The starting design is an 84-residue helical minibinder that rests its second and third helices against the protein component of ribonuclease P from Bacteroidales. All structures and binding outcomes here come from computation, not from measurement.

Target: MLENVGSNTFTKAERLCGKMAISNLMDKGRWGAASHLKYCYLPSGAEKTRILVSVPKRYFKRAVRRNLIKRRIREVYRKNKSLLGDGIYDIMFIYSSPCVMPYTNVEEDIVYILTKIAAR

Starting design: MSDEEKEKIAKQVAKAIAKIEEEIDELKGMSDRADRRKRLAKIKKGIKELAKLYLKVAEDDEELEELIDLIGDFYDVFIQNGGE

Co-folded model of the target and the binder:
């Protein structure tokens, strides 16, 4: 999966950013939880689904550790984002475990969350 | 936004956080399901107001991440108490 990384890459257009987008999500978004992730989402008029991954500083003091967790969640999301079907959303994922989860637990949570969002 | 206005909003943020913490503590003493549901709704509304205040003074990605961490911590109350 190296030559056409764009099909599985996490593009700039897929990054949730900007105060207005975050404000709308906090005000109007729907919250839920999986086993080790919390999430908040809202249908979006953007060109592509955008995600934000947050890892709480109270559990992971070092930025390097938090960035590793964020990268893993983004990777799992990229591999499973087709579960959203044709829907376009803004999604915030909040890591809610004090431990670094195995890849399979992250995958189970992401699949669960994306399936729940798409069923709406 | 002036420095004076920013400081006023920062004080409002601190008060909003303290109020949410108080509401969460009061929830711990409640056993009635209807009362708990009402309190959880009040806490959720308080979190939304906190986010609005914080976003007025947040200027960079680090401050936005701090807001998200704070909200995530407060949302634990819903998981621990049978909420979303």
């Amino acid at each position: 999966m190296l030559e056409n990384v764009g099909s599985n890459t996490f593009t700039k257009a897929e990054r949730l950013c900007g105060k207005m987008a975050i404000s709308n999500l906090m005000d109007k978004g729907r919250w839920g939880a999986a086993s080790h992730l919390k999430y908040c989402y809202l249908p979006s008029g953007a060109e592509k689904t955008r995600i934000l991954v947050s890892v709480p500083k109270r559990y992971f003091k070092r930025a390097v550790r938090r960035n590793l967790i964020k990268r893993r969640i983004r990777e799992v999301y990229r591999k499973n984002k087709s579960l959203l079907g044709d829907g376009i959303y803004d999604i915030m994922f909040i890591y809610s475990s004090p431990c670094v989860m195995p890849y399979t637990n992250v995958e189970e949570d992401i699949v669960y969350i994306l399936t729940k969002i798409a069923a709406r | 936004m002036s420095d004076e206005e920013k400081e006023k909003i920062a004080k409002q943020v601190a008060k909003a956080i303290a109020k949410i913490e108080e509401e969460i503590d009061e929830l711990k003493g409640m056993s009635d399901r209807a009362d708990r549901r009402k309190r959880l709704a009040k806490i959720k509304k308080g979190i939304k107001e906190l986010a609005k205040l914080y976003l007025k003074v947040a200027e960079d990605d680090e401050e936005l991440e701090e807001l998200i961490d704070l909200i995530g911590d407060f949302y634990d109350v819903f998981i621990q108490n049978g909420g979303e």

Helix 2 and the following loop run along the target helix bearing K19, S23, M26 and D27. On helix 3, L64, I68, I71 and Y75 cover a hydrophobic patch including target I22, M26, W31, L52, M92 and I94. Around them, acidic binder side chains pair with target K38, K57, R58 and K70. This design is the first baseline.

The first variant combines K52F and E65K. K52 only grazes target D27, while E65 forms a salt bridge with target K70. The variant is predicted to be a weaker binder and has no reliable pose. Placing a positive charge opposite K70 is a plausible cause.

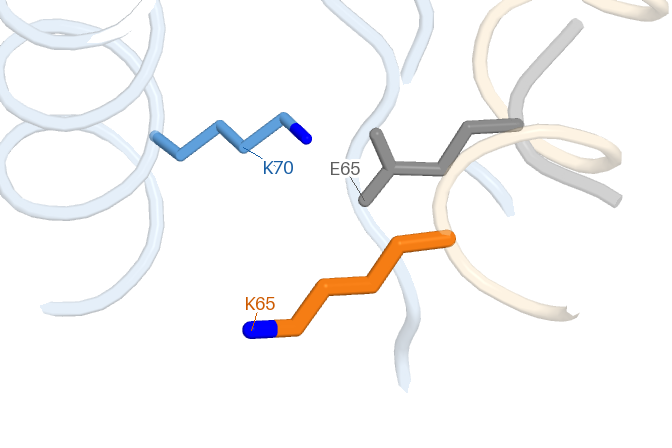
E65K and target K70, with the old side chain gray, the new one orange and target residues blue. Only one of the repeated predictions is pictured each time, with dashes for its possible hydrogen bonds; the text goes by what most predictions agree on, which may be fewer bonds.

A51Y enlarges a residue lying against target M26, and D73E lengthens the partner of target R58. The predicted outcome is essentially no change. The pose shifts: Y51 hydrogen-bonds to the backbone of target K19 and S23, and E73 to that of K57. Binder I68 leaves target M92 and I94, which may offset these gains.

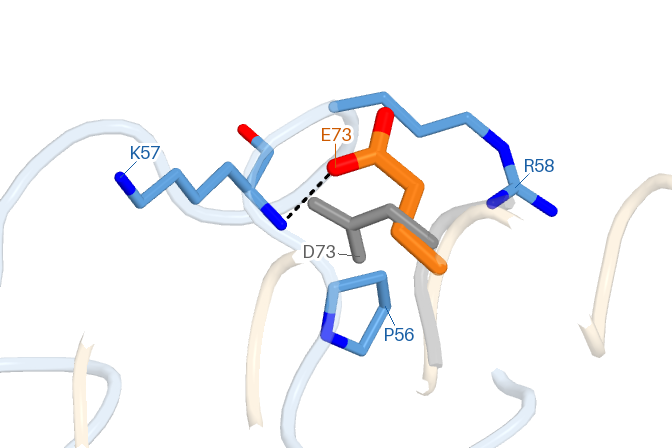
D73E with target P56, K57 and R58, the old binder overlaid on the new pose.

K48R alters a lysine bonded to the backbone of target D27, and I79P an isoleucine against target A33 and K38. With both, the complex is expected to be about as stable as before. In a shifted pose, R48 forms a salt bridge with D27 while P79 hardly reaches K38, perhaps an even trade.

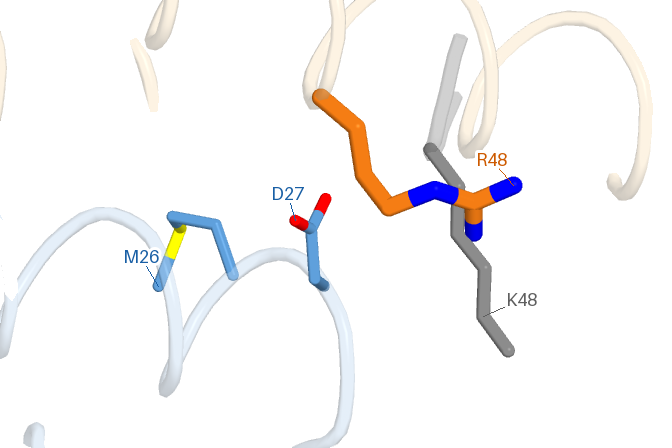
K48R with target M26 and D27.

G72S adds a side chain where the backbone bonds to target K38, and I79R replaces the isoleucine against target A33 and K38. The change seems to help in the model, and this variant becomes the baseline. S72 sits against target W31 and hydrogen-bonds to K38, while R79 meets target G32. Serine may fill space that glycine leaves empty, though neither substitution is tested alone.

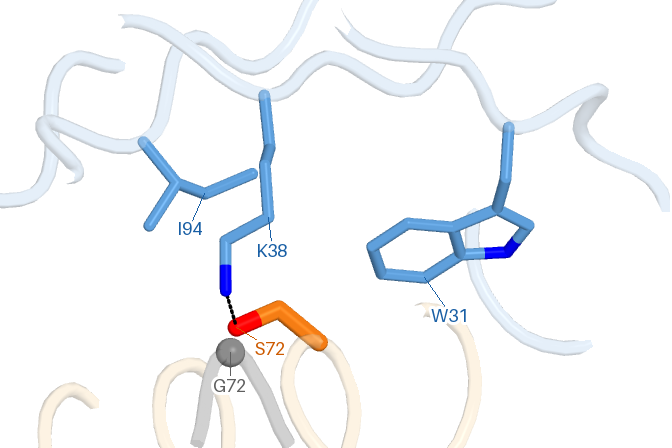
G72S with target W31, K38 and I94.

Next come A58V, at a loop residue whose backbone bonds to target K19, and F78L, at a helix 3 position without lasting target contact. The variant is a stronger predicted binder, and both are carried forward. V58 keeps the bond, L78 stays off the target, and binder K52 gains a salt bridge to target D27. The substituted residues' own contacts do not explain the improvement.

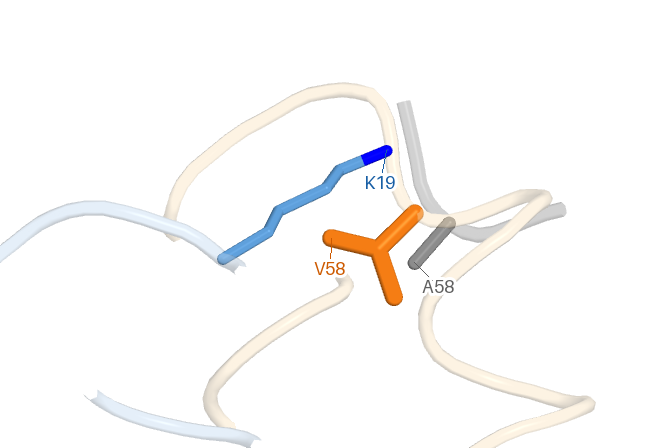
A58V with target K19.

K52L and E62W replace residues that form salt bridges with target D27 and K57, respectively. The predicted outcome is a large loss, with no dependable pose. Giving up two charge pairs while introducing a bulky ring may be too much at once.

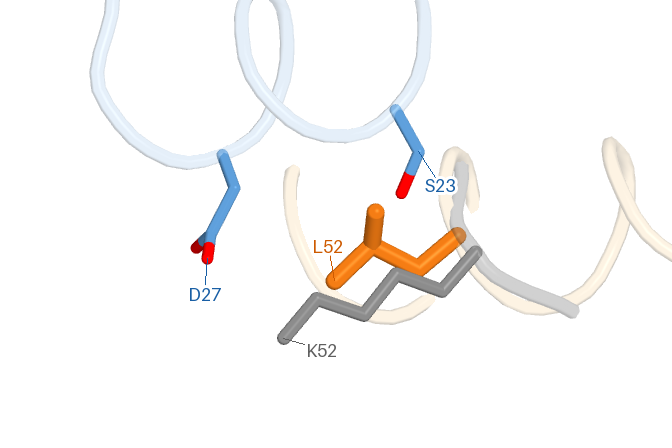
K52L with target S23 and D27.

L67F and D76K change helix 3 residues that touch target M26 and K38, respectively. With them, the complex is expected to be less stable. Both new side chains keep those neighbours, but binder K52 loses target D27. Repulsion between K76 and target K38 is one likely cost, and phenylalanine may fit less well than leucine.

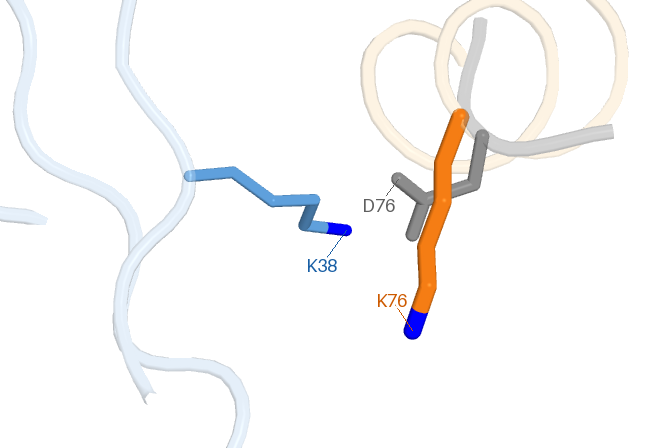
D76K with target K38.

K48R, beside target D27, is now paired with L67S, which replaces the leucine against target M26. The change seems to hurt predicted binding. R48 keeps the bond to the D27 backbone, but S67 makes no lasting contact and binder I68 also loses M26. Since K48R appeared earlier in a neutral variant, suspicion falls on L67S.

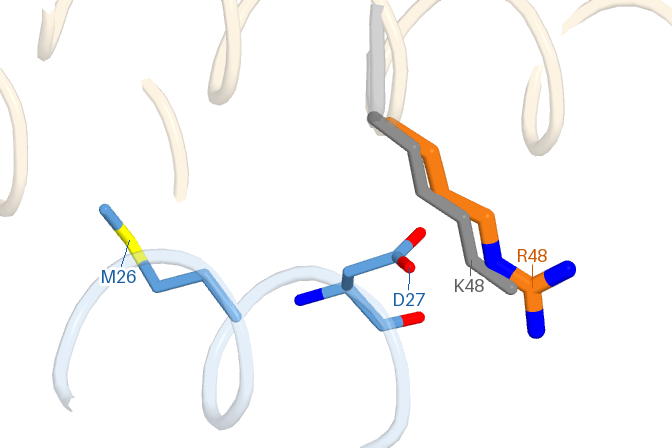
K48R with target M26 and D27.

K48S shortens the residue against target D27, and A51V enlarges the one against target M26. The variant is predicted to bind about as well as the baseline, which stays. S48 hydrogen-bonds to D27 and V51 adds contact with target S23, possibly balancing the lost salt bridge from binder K52.

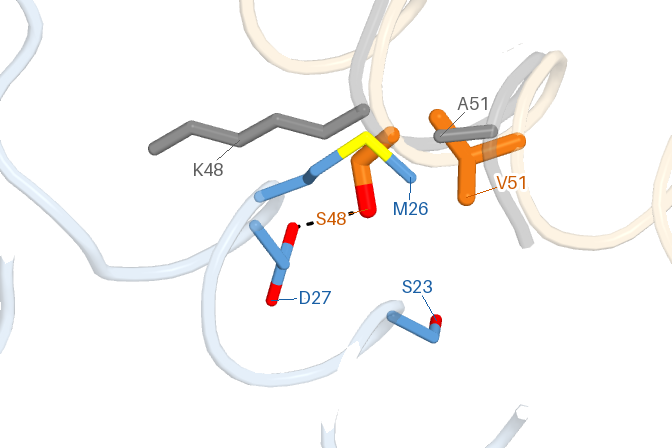
K48S and A51V with target S23, M26 and D27.

K48W puts a large ring beside target D27, while D69E extends an aspartate that touches target P56 and pairs with R58. The computed outcome is a large loss, and no pose can be trusted. Either the tryptophan's bulk or the acid's extra length could be responsible.

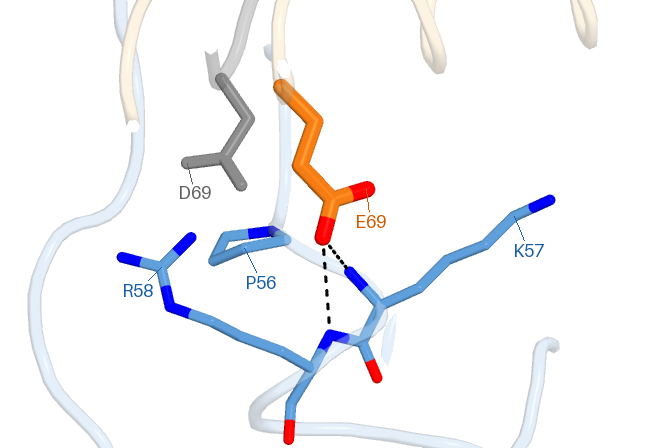
D69E with target P56, K57 and R58.

E62D and E65D shorten two helix 3 acids, the first paired with target K57, the second with target K70 while touching S54. The complex is expected to be more stable, and this becomes the baseline. D62 switches to target R66, and D65 keeps K70 while adding a hydrogen bond to S54. The shorter acids probably place their charges better here.

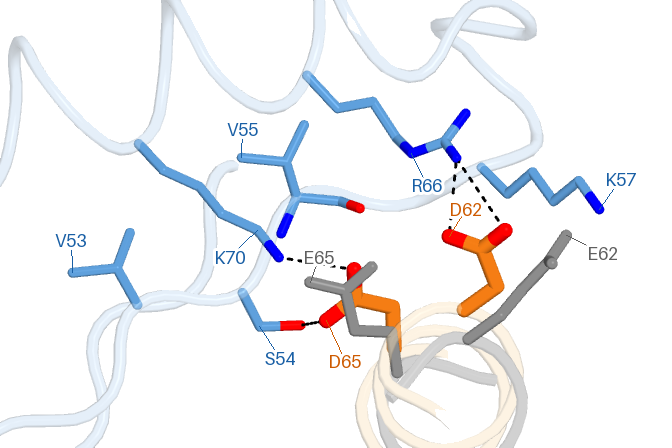
E65D and E62D with target S54, K57, R66 and K70.

L64I reshapes the residue against target I22, and D65N neutralises the partner of target S54 and K70. The change seems to hurt predicted binding badly. I64 only brushes I22, and N65 keeps the S54 hydrogen bond without the salt bridge. Both looser packing and lost charge may contribute.

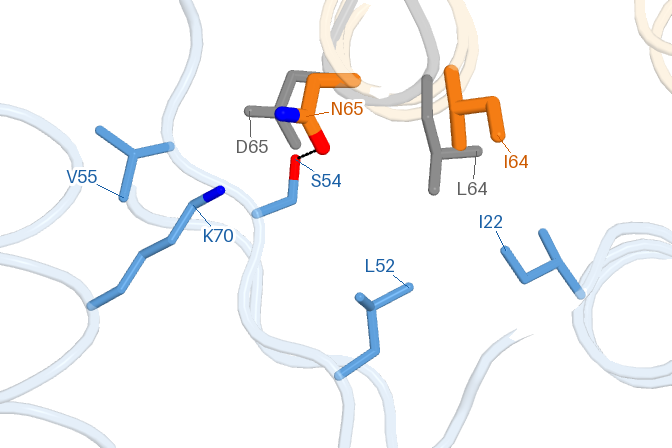
D65N and L64I with target I22, L52, S54 and K70.

K52Y replaces the lysine paired with target D27, and Y75V the ring against target W31. The variant is predicted to be about equally effective and is not adopted. Y52 skims target S23, while V75 still reaches W31. This suggests that neither that salt bridge nor the ring is essential, although a new pairing of binder E66 with target K57 may compensate.

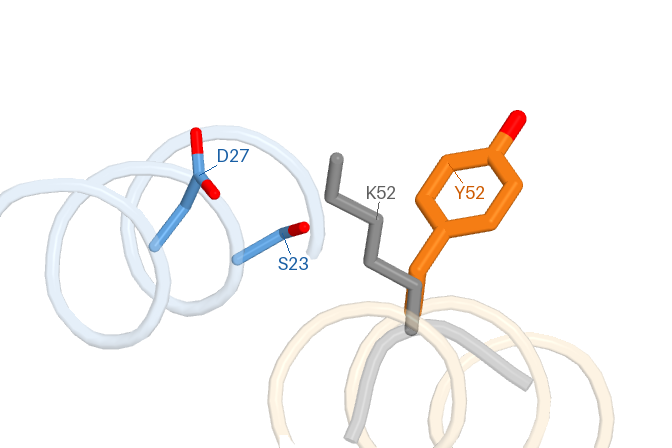
K52Y with target S23 and D27.

D62L and D65N remove the acids paired with target R66 and K70, while L67F enlarges the residue against target M26. The predicted outcome is a large loss. L62 lies against target K57, N65 makes only glancing contacts, and F67 stays on M26. The two missing salt bridges are the likeliest explanation.

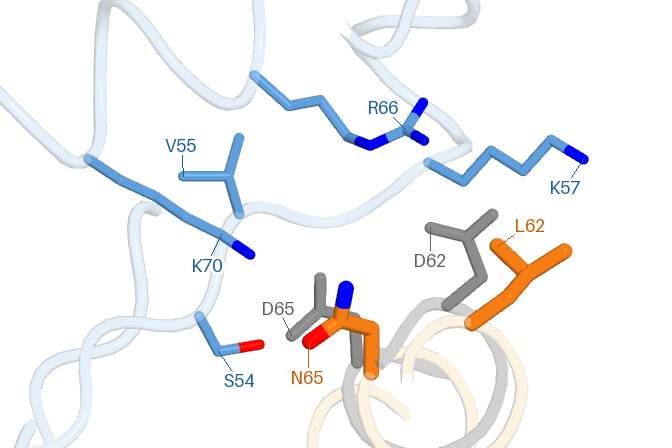
D65N and D62L with target S54, K57, R66 and K70.

D73N neutralises an acid paired with target K38 and R58, and E84Q changes the terminal residue, which has no lasting target contact. The complex is expected to be more stable, so both join the baseline. N73 hydrogen-bonds to the same partners, Q84 stays free, and binder L64 gains target L52. Charge appears dispensable at position 73, though the contacts do not clearly explain the gain.

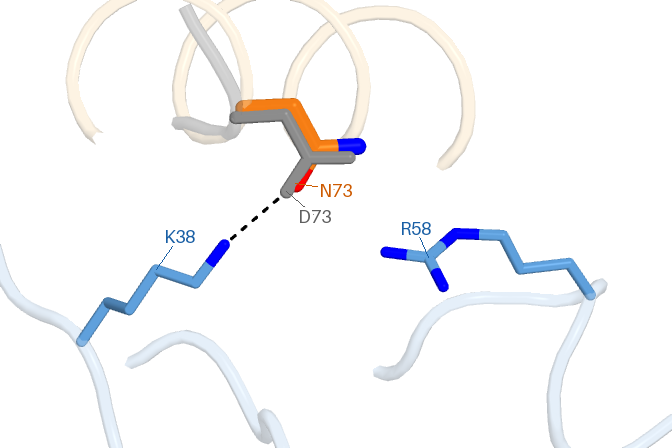
D73N with target K38 and R58.

L64D, I68L and Y75G alter the hydrophobic face, where L64 touches target I22 and L52, I68 touches target S54, M92 and I94, and Y75 touches target W31. The change seems to hurt greatly in the model, leaving no credible pose. Burying an acid among hydrophobic residues is probably costly, and glycine may also weaken the helix.

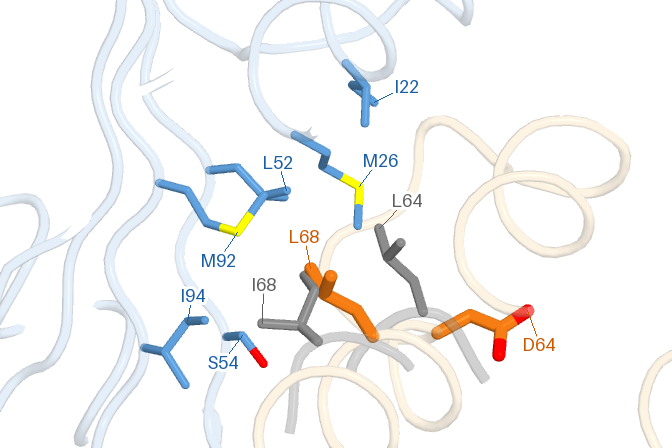
I68L and L64D with target I22, L52, S54, M92 and I94.

D65S replaces the acid held by target S54 and K70, and L67R puts a charge where leucine meets target M26. The variant is predicted to be a much weaker binder. S65 retains only the S54 bond, R67 has no steady partner, and two binder backbone bonds to target K19 disappear. Again, a hydrogen bond at position 65 may not make up for the charge, though L67R could share the cost.

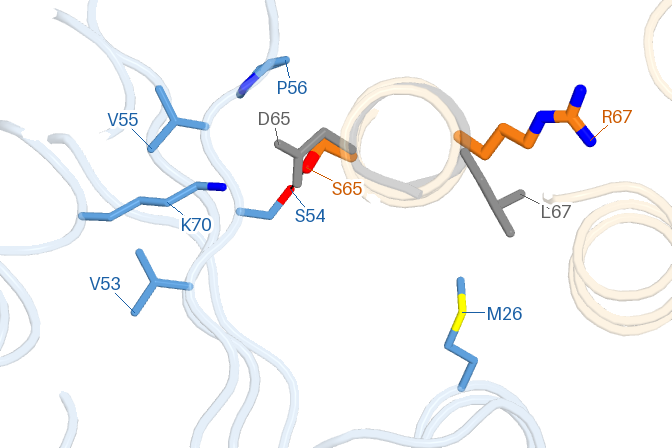
D65S and L67R with target M26, S54 and K70.

K48G and Y75A trim residues touching target D27 and W31, respectively, while R79I restores isoleucine where arginine now only grazes target W31, G32 and A33. The predicted outcome is an improvement, and all three are kept. G48 makes little contact, A75 still meets W31, and I79 settles against those three target residues and K38. Binder S72 gains target I94, and binder K44 bonds to the backbone of target G29. The smaller residues may let the helices sit closer, although the individual effects cannot be separated.

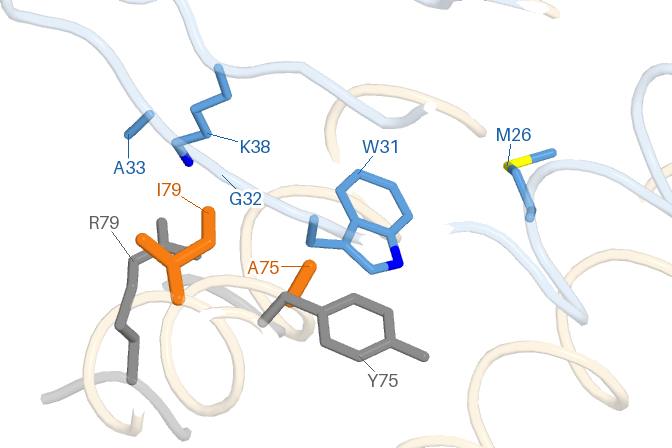
R79I and Y75A with target W31, G32, A33 and K38.

This variant is the best overall, with a confidently modelled interface and far better predicted binding than the start. It carries K48G, A58V, E62D, E65D, G72S, D73N, Y75A, F78L and E84Q.

Final design: MSDEEKEKIAKQVAKAIAKIEEEIDELKGMSDRADRRKRLAKIKKGIGELAKLYLKVVEDDDELDELIDLISNFADVLIQNGGQ

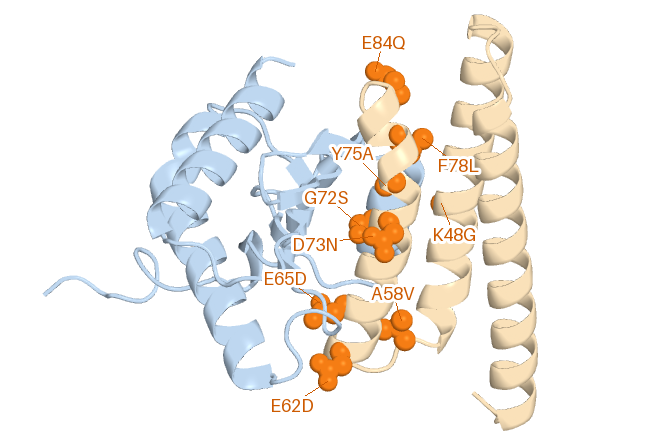
The whole final complex, with the target pale blue, the binder pale orange and side chains that differ from the start as orange spheres.

The predictions favor a hydrophobic stripe along binder helix 3: L64 on target I22 and L52, I68 on M92 and I94, I71 on M26 and W31, and I79 on the strand around A33. Small residues suffice at binder positions 48, 72 and 75, and leucine is the safest choice at 67. The backbones of binder L55 and V58 hold target K19.

Beside that stripe, the predictions favor short acids facing the target's basic residues: D62 to R66, D65 to K70, D69 to R58 and D76 to K38, with a neutral amide acceptable at binder position 73. The acid at 65 has the most support, since every variant lacking it fares worse, although each carries other substitutions too. With the same caveat, the predictions argue against hydrophobic residues at binder position 62, charged or polar residues at 64 and 67, and a positive charge at 76.